# Design review: an antibody Fv against a Roadblock/LC7 protein

The binder covers a surface made mostly of strands, with a few adjoining loops, on a Roadblock/LC7 domain-containing protein from Chloroflexota. Charged side chains there lie among hydrophobic and small polar ones.

Target: MSQLHQLVPLSDEMRGAQFTAFLGGPVPDGVRLGRYPTADEIRAAFGRLNESVRHMVQDKSGKSWSLAVMDGAHEALRIDARLRGQTEMLFTVSGDRHLLEALVAQLPRNCGSFLIMTDGQNPVIVTAEG

Starting Fv: VH: QVQLQESGPGLVAPSQSLSITCTVSGFSLTEYIVNWVRQPPGKGLEWLGMIYGDGATSYNSALKSRLSISKDNSKSQVFLKMNSLHTDDTARYYCARQDVSSFGYWGQGTTVTVSS VL: DIVLTQSPASLSASVGETVTITCRASGNIGYLLAWYQQKQGKSPQLLVYYADDLADGVPSRFSGSGSGTQYSLKINSLQPDDFGSYYCQHSFTSYTFGGGTKLEIK

The two are predicted to dock like this:
């Protein structure tokens, strides 16, 4: 089932923190952000899952992009990334939560952990192990 | 400069098929999604479907059984086919290039009238 | 499927006025909303994407806002060239348009 998610990289000091969902809203002031994965890192993580990225589009500045993975005729996962201000990348994701969690686990280890917030569900933290 | 231009039959009888060609320039069809949108006279915009750079397609669920989108990358052309036409399919038909999550470039549209 | 409800369906205003058009989504679409302007007899033109980013060449008197299920397009100091129809569109699960808002000169 395709759902709306937000993916938020977390600094190491945020491990073990408890989160109230803020899906669709701004990142709360107390959340310390970690390193943002690049589009190429996400593409490589999908490759390790044997999922082919079918589409990648960037604007001229490189400050926004989109990736999609297909299951037959439908998008299994789509990640939309948008740079806000100078330093924050917003990751809005549509698709299967289990595939998103698997993707995060394949990201490079130096990405650390991510908060995944899913519309209508409790947030979870997943650690990159790639 | 990015350009899209639609070419269609103008007048088509009910129950027949509609074929429209979108000819593009200034970008590669292997790198961008192209969308089809229609607008009945005096009414709003209706998304019909899209074709990805690699040829995969997605369609408006209400129309999926009657729609087919294909392309020829070497000719820079995208094709829309709609079967089993009704008079309600009378509309201006547009193709548009998707820029990440929105449609930044549109053709001028071509009017198709479905009438006896 | 996500339904977009625009309001008002039509609006009359004078040059120099400020107007606001709204778009409500039936479910959370996470900033994945665009606004288009369509002048009579012309193709639609992108105004705003990601709820609040202006497309290239769009005057700064246009602004988008909103999150979750509620979005707005604001037009400050209306110019004669601003009259026409406005559509919102989400890109979350499909590319559905709102029903449109017709902005007419008073």
């Amino acid at each position: 089932m395709s759902q709306l998610h937000q993916l938020v990289p977390l600094s190491d000091e945020m491990r073990g923190a408890q989160f109230t969902a803020f899906l669709g809203g701004p990142v709360p002031d107390g959340v310390r952000l970690g390193r943002y994965p690049t589009a190429d890192e996400i593409r490589a993580a999908f490759g390790r899952l044997n999922e082919s990225v079918r589409h990648m589009v960037q604007d001229k500045s490189g400050k926004s992009w989109s990736l999609a993975v297909m299951d037959g005729a439908h998008e299994a996962l789509r990640i939309d990334a948008r740079l806000r201000g100078q330093t924050e990348m917003l990751f809005t994701v549509s698709g299967d939560r289990h595939l998103l969690e698997a993707l995060v686990a394949q990201l490079p280890r130096n990405c650390g952990s991510f908060l995944i917030m899913t519309d209508g569900q409790n947030p979870v933290i997943v650690t990159a192990e790639g | 400069q990015v350009q899209l231009q639609e070419s269609g039959p103008g007048l088509v009888a009910p129950s027949q098929s509609l074929s429209i060609t979108c000819t593009v320039s200034g970008f590669s069809l292997t790198e961008y999604i192209v969308n089809w949108v229609r607008q009945p006279p005096g009414k709003g915009l209706e998304w019909l479907g899209m074709i990805y750079g690699d040829g995969a397609t997605s369609y408006n669920s209400a129309l999926k059984s009657r729609l087919s989108i294909s392309k020829d990358n070497s000719k820079s052309q995208v094709f829309l086919k709609m079967n089993s036409l009704h008079t309600d399919d009378t509309a201006r038909y547009y193709c548009a290039r998707q820029d990440v999550s929105s449609f930044g470039y549109w053709g001028q549209g071509t009017t198709v009238t479905v009438s006896s | 499927d996500i339904v977009l409800t625009q309001s008002p369906a039509s609006l009359s205003a004078s040059v120099g006025e400020t107007v606001t058009i709204t778009c409500r989504a039936s479910g959370n679409i996470g900033y994945l909303l665009a606004w288009y302007q369509q002048k009579q007899g012309k193709s639609p033109q992108l105004l705003v994407y990601y709820a609040d980013d202006l497309a290239d060449g769009v005057p700064s008197r246009f602004s988008g806002s909103g999150s979750g299920t509620q979005y707005s397009l604001k037009i400050n100091s209306l110019q004669p060239d601003d009259f026409g129809s406005y559509y919102c569109q989400h890109s979350f699960t499909s590319y559905t348009f709102g029903g449109g808002t017709k902005l007419e000169i008073k």

The structures, and every judgment of whether binding rises, falls or holds, come from computation rather than measurement. H: and L: mark the binder's heavy and light chains, each numbered sequentially, and unprefixed residues are the target's. Each mutant is built on the parent, the best design so far.

## 1. H:Y52R and L:Y50I

H:Y52 lies against H55, M70 and E75 and hydrogen-bonds to E75, while L:Y50 rests on R82 and makes a backbone hydrogen bond with it. With both tyrosines replaced, predicted binding is weaker than the parent's. The mutant has no reliable pose. Arginine could in principle pair with E75, but neither new residue offers a flat ring for packing.

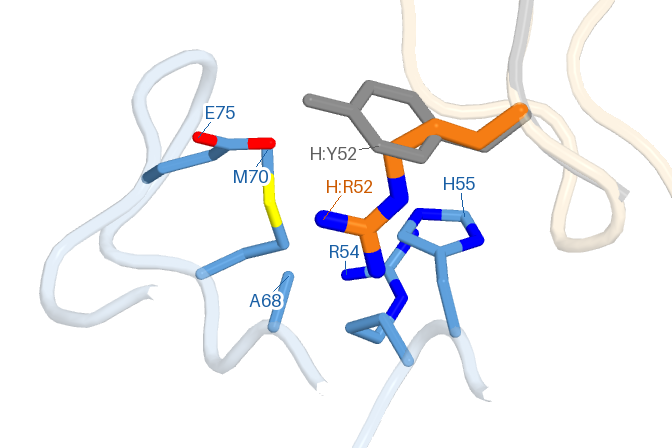
H:Y52R overlaid on the parent's pose near H55, M70 and E75, with the old side chain gray, the new one orange and target residues blue. The close-ups each come from a single predicted structure, whose polar contacts are dashed; the discussion ignores those that don't recur across predictions.

## 2. H:Y52W and L:F92L

H:Y52 is replaced again, along with L:F92, which contacts Q3, L4 and S94 from CDR-L3. Modelled binding trails that of the parent, and the mutant's placement is uncertain. Tryptophan lacks the hydroxyl suited to E75 and leucine offers less surface than phenylalanine, so either could be responsible.

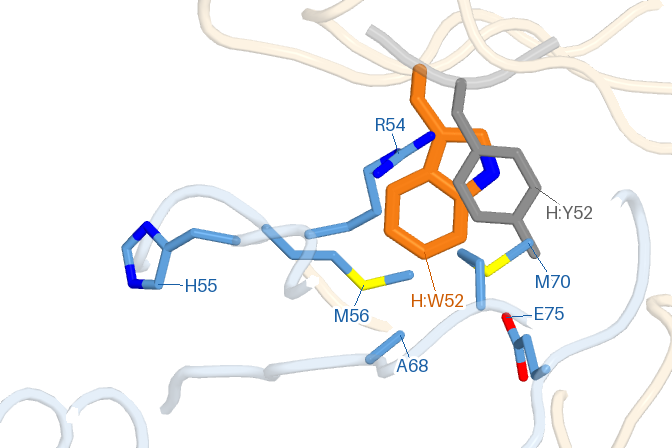
H:Y52W beside H55, M70 and E75.

## 3. L:L32Y and L:D53G

L:L32 in CDR-L1 touches D80 and T92, and L:D53 in CDR-L2 forms a salt bridge with R82. The mutant's predicted affinity comes out ahead, and it becomes the parent.

The tyrosine extends the contact to L4, R78 and S94 and hydrogen-bonds to D80 and the T92 backbone. Glycine gives up the salt bridge, and L:Y50 loses its backbone bond to R82. Meanwhile L:Y49 settles against R82 and L:Y31 bonds to R84. The tyrosine's reach may contribute, but the glycine may equally help by letting its loop adjust.

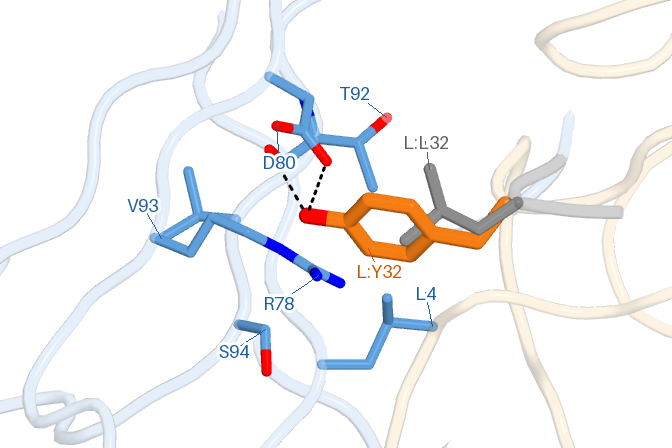
L:L32Y among L4, R78, D80, T92 and S94.

## 4. H:D54W, L:Y50E and L:F92W

H:D54 pairs with R54. In this parent, L:Y50 contacts R82 and hydrogen-bonds to D80, and L:F92 adds a backbone bond to R78 to its earlier packing. The replacements yield a much looser predicted binder with no dependable pose. A lost salt bridge, a carboxylate near D80 and crowding around L4 are all plausible causes.

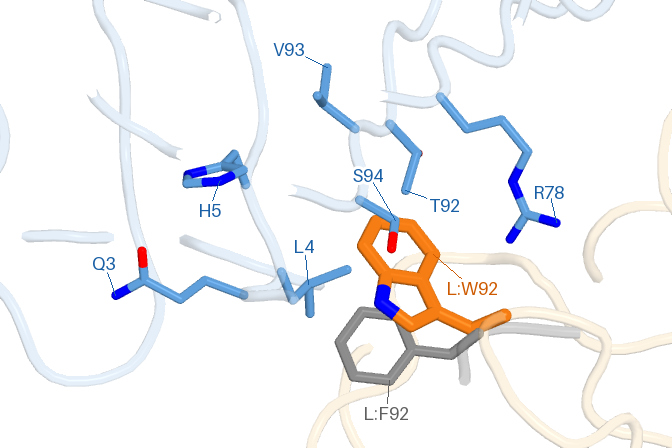
L:F92W overlaid on the parent's pose near Q3, L4, R78 and S94.

## 5. H:V100T and L:G30A

H:V100 in CDR-H3 sits against V57, S64, W65 and S66, whereas L:G30 only grazes L4. With these replacements, the binder appears in the model to hold the target less tightly.

Threonine loses S64 but makes a backbone bond to R78. Alanine meets L4 and bonds through its backbone to T92. L:Y31 gains G24 and G25, while L:Y32 loses S94 and L:S67 loses G24. This mixed exchange does not clearly explain the decline.

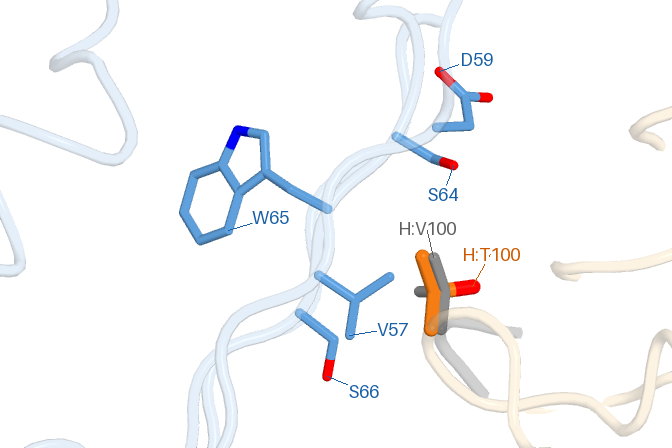
H:V100T beside V57, S64, W65 and S66.

## 6. H:E31F and L:Y32N

H:E31 just brushes H55, while L:Y32 spans L4, R78, D80, T92 and S94. With both replacements in place, computed binding is far weaker than the parent's, and no clear pose emerges. Asparagine may be too small and polar for this patch, though the bulky new phenylalanine could also interfere.

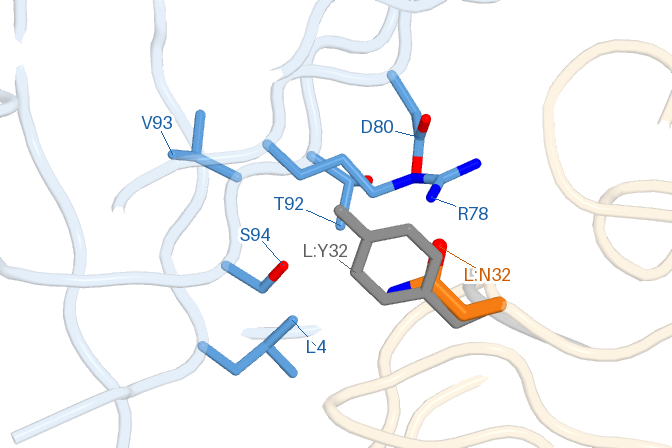
L:Y32N near L4, R78, D80 and T92.

## 7. L:G30E and L:Y31H

L:G30 scarcely reaches L4, and L:Y31 lies on R84 and L90, hydrogen-bonding to R84. Predicted binding trails the parent's by a wide margin, with the pose unresolved. Glutamate may fit poorly beside hydrophobic L4, and histidine's smaller ring may cover L90 less well.

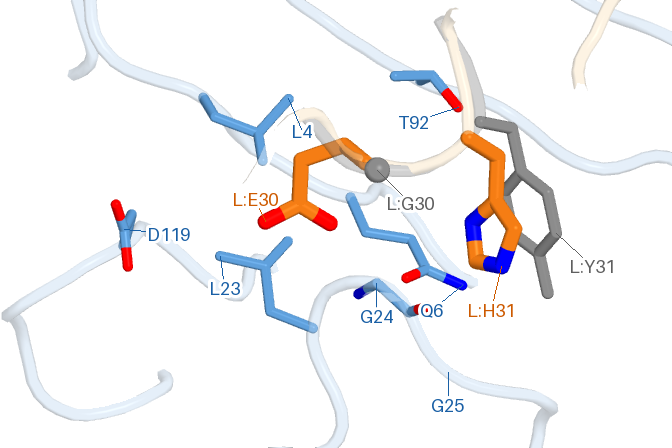
L:G30E and L:Y31H overlaid on the parent's pose near L4, G24, G25 and T92.

## 8. H:Y32T, H:S101A and L:Y32D

H:Y32 and H:S101 make only marginal contact, with V57 and D80 respectively, while L:Y32 bonds to D80 and the T92 backbone. The mutant's modelled affinity comes out far behind, and its position is uncertain. Repulsion between the new aspartate and D80 is a reasonable suspect, although the heavy-chain replacements could matter too.

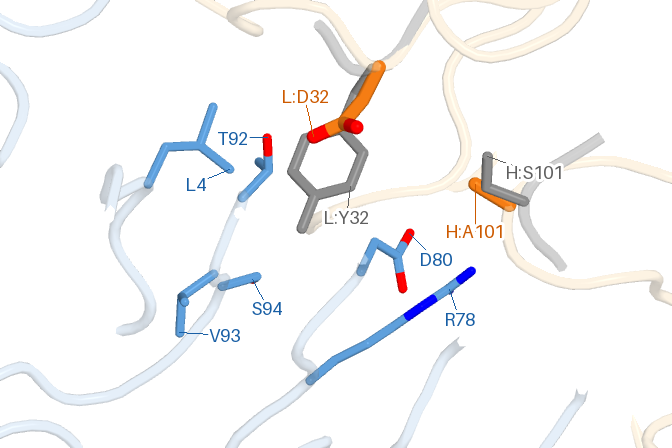
L:Y32D and H:S101A, with R78, D80 and T92 among the target residues shown.

## 9. L:I29H and L:Y32E

L:I29 hardly touches L4, and L:Y32 is the tyrosine against D80. The pair yields a far looser binder in the prediction, without a trustworthy pose. Glutamate again brings negative charge toward D80. Position L:29 typically supports CDR-L1 from within, so histidine might also distort the loop.

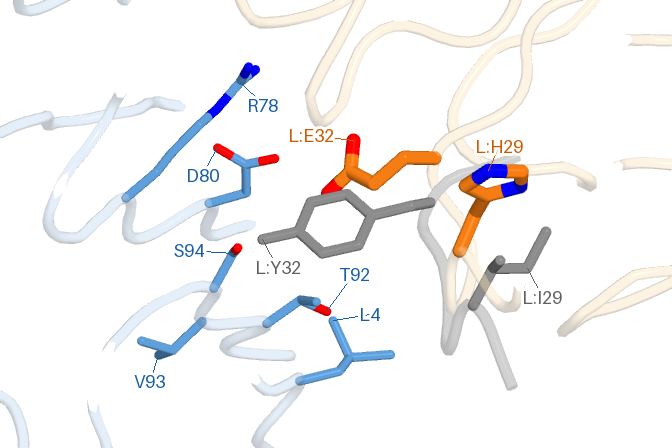
L:Y32E and L:I29H near L4, R78, D80 and T92.

## 10. L:D52E and L:F92I

L:D52 forms salt bridges with R82 and R84, and L:F92 covers Q3, L4 and S94. With these replacements, the binder is expected to bind much less tightly, and it finds no settled pose. Both look conservative, but a longer acid may misalign the salt bridges, and branched isoleucine cannot reproduce a flat ring.

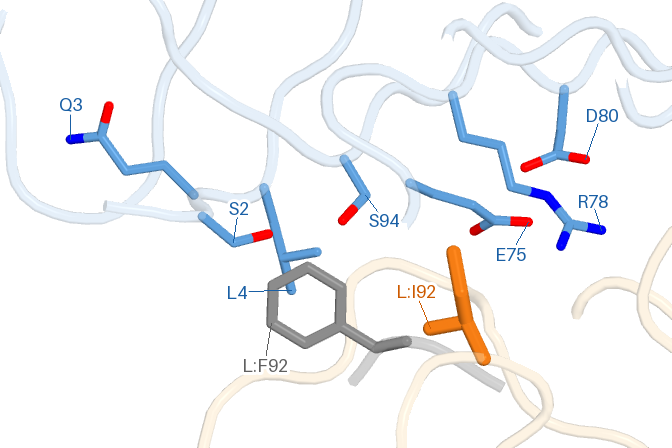
L:F92I near Q3, L4, R78 and S94.

## 11. H:V100S and L:Y32F

H:V100 contacts V57 and the stretch from S64 to S66, and L:Y32 hydrogen-bonds to D80 and T92. With serine and phenylalanine in place, predicted binding is far weaker and the pose unreliable. Phenylalanine keeps the bulk without the hydroxyl, while serine removes branched packing beside W65. Their effects cannot be separated.

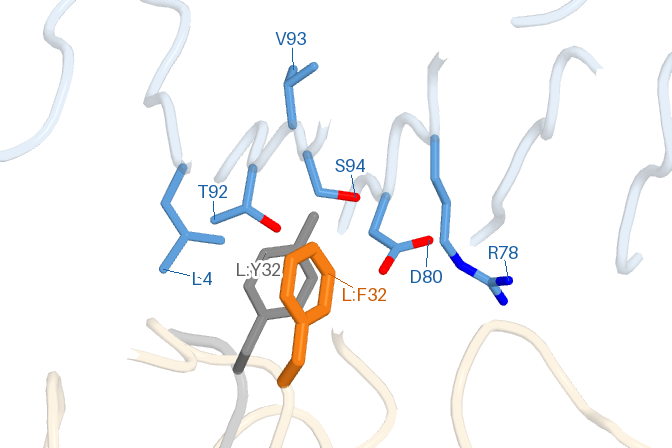
L:Y32F near L4, D80, T92 and S94.

## 12. H:Y52W and L:Y32L

H:Y52 here contacts M70 and bonds to E75, and L:Y32, spanning L4 to S94, returns to its starting leucine. Computed binding falls far behind the parent's, with no convincing pose. Leucine is compatible with the starting interface, and H:Y52W also appears in mutant 2, so suspicion leans toward the tryptophan.

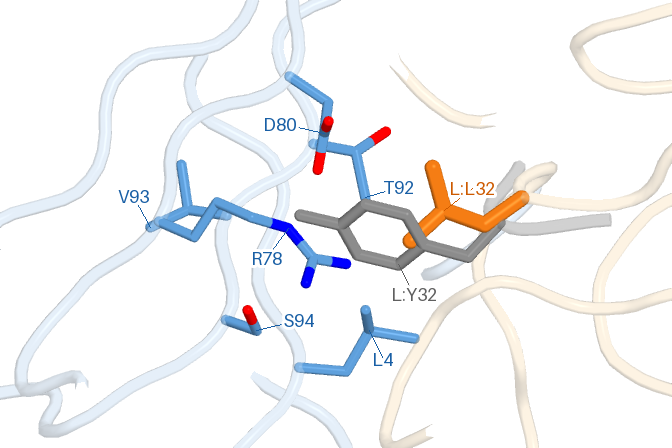
L:Y32L near L4, R78, D80 and T92.

## 13. H:I33V and L:Y31F

H:I33 has no consistent target contact, while L:Y31 lies on R84 and L90 and bonds to R84. The mutant's predicted affinity comes out behind.

Valine touches H55, and L:N28 gains a bond to D119. Phenylalanine keeps R84 and L90 and adds G24, but the R84 hydrogen bond is gone. The missing hydroxyl may outweigh the additions, though valine's effect is not isolated.

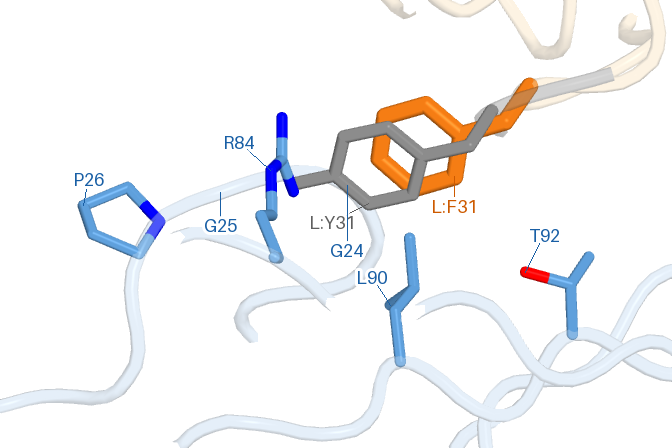
L:Y31F among G24, G25, R84 and L90.

## 14. H:V100T, L:Y32L and L:Y49H

H:V100 lies against V57 and S64 to S66, L:Y32 holds its broad patch around D80, and framework residue L:Y49 rests on R82. Together the replacements yield a tighter predicted binder, which becomes the parent.

Threonine contacts S64 and W65, leucine keeps only D80 and T92, and histidine just grazes S64. L:G30 gains a backbone bond to T92, while L:S67 loses G24. This leaner set of contacts does not explain the gain, but tyrosine at L:32 is evidently dispensable here. L:Y49H is the only replacement not also seen in a poorer mutant, which makes it a candidate without proving its role.

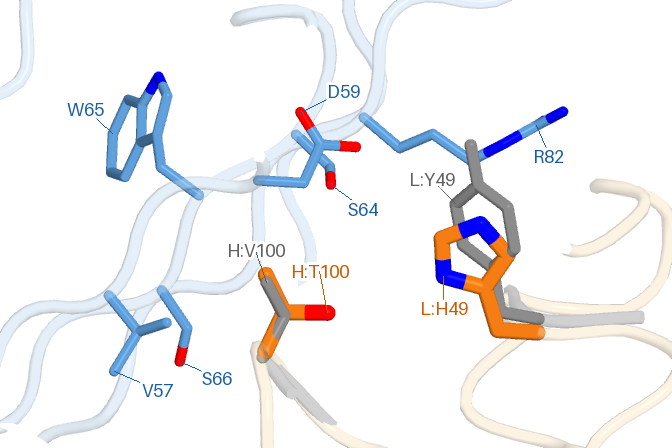
H:V100T and L:Y49H near S64, W65 and R82.

## 15. H:Y105E and L:G30A

H:Y105 in CDR-H3 has no lasting target contact, and L:G30 bonds through its backbone to T92. With these replacements, the modelled binder appears to hold the target more tightly, and both are kept.

Alanine retains the T92 bond and adds packing on L4, and L:Y31 gains G25. Glutamate makes no steady contact, so any effect is probably indirect. The methyl group plausibly fills space beside L4, but mutant 5 also carries L:G30A and H:V100T, so any benefit seems to depend on the other residues present.

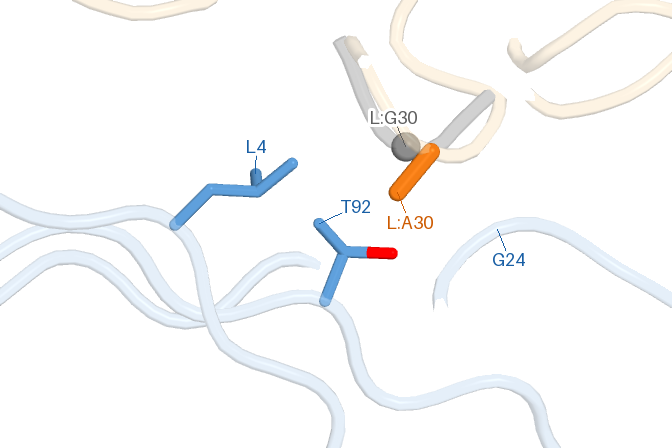
L:G30A beside L4, G24 and T92.

## What the predictions favor

Mutant 15 is the best design overall, with a confidently modelled interface and predicted binding far stronger than at the start. It carries H:V100T, H:Y105E, L:G30A, L:Y49H and L:D53G.

Final Fv: VH: QVQLQESGPGLVAPSQSLSITCTVSGFSLTEYIVNWVRQPPGKGLEWLGMIYGDGATSYNSALKSRLSISKDNSKSQVFLKMNSLHTDDTARYYCARQDTSSFGEWGQGTTVTVSS VL: DIVLTQSPASLSASVGETVTITCRASGNIAYLLAWYQQKQGKSPQLLVHYADGLADGVPSRFSGSGSGTQYSLKINSLQPDDFGSYYCQHSFTSYTFGGGTKLEIK

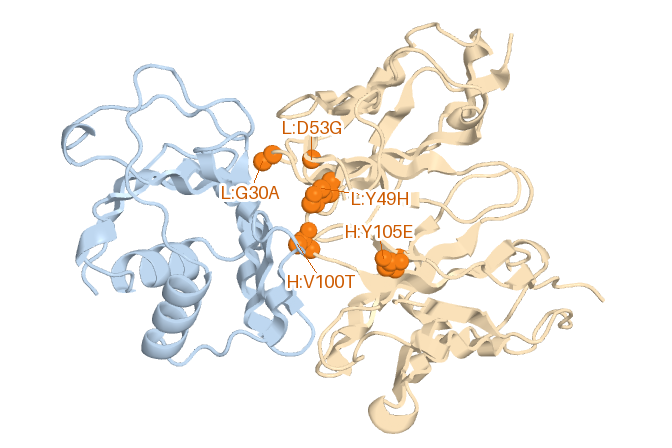
The final complex, with the target pale blue, the binder pale orange and side chains that differ from the start as orange spheres.

The predictions favor short acids facing the target's arginines: H:D54 at R54, and L:D52 at R82 and R84. The additional salt bridge from L:D53 is expendable. They also favor keeping the aromatic residues, with H:Y52 on H55, M70 and E75, L:Y50 on D80 and R82, L:Y31 between the G24 loop and L90, and L:F92 on Q3, L4 and S94.

Compact side chains suit the positions in between: alanine at L:30 beside L4, threonine or valine at H:100 beside W65, and leucine at L:32 over D80 and T92, where tyrosine also serves in an earlier parent.

Acids at L:30, L:32 or L:50 appear only in mutants with much weaker predicted binding and are best avoided. Tryptophan at H:52, phenylalanine at L:31 or L:32 and substitutes for L:F92 are also disfavored. Every mutant combines replacements, so these preferences are inferences that may shift with the surrounding sequence.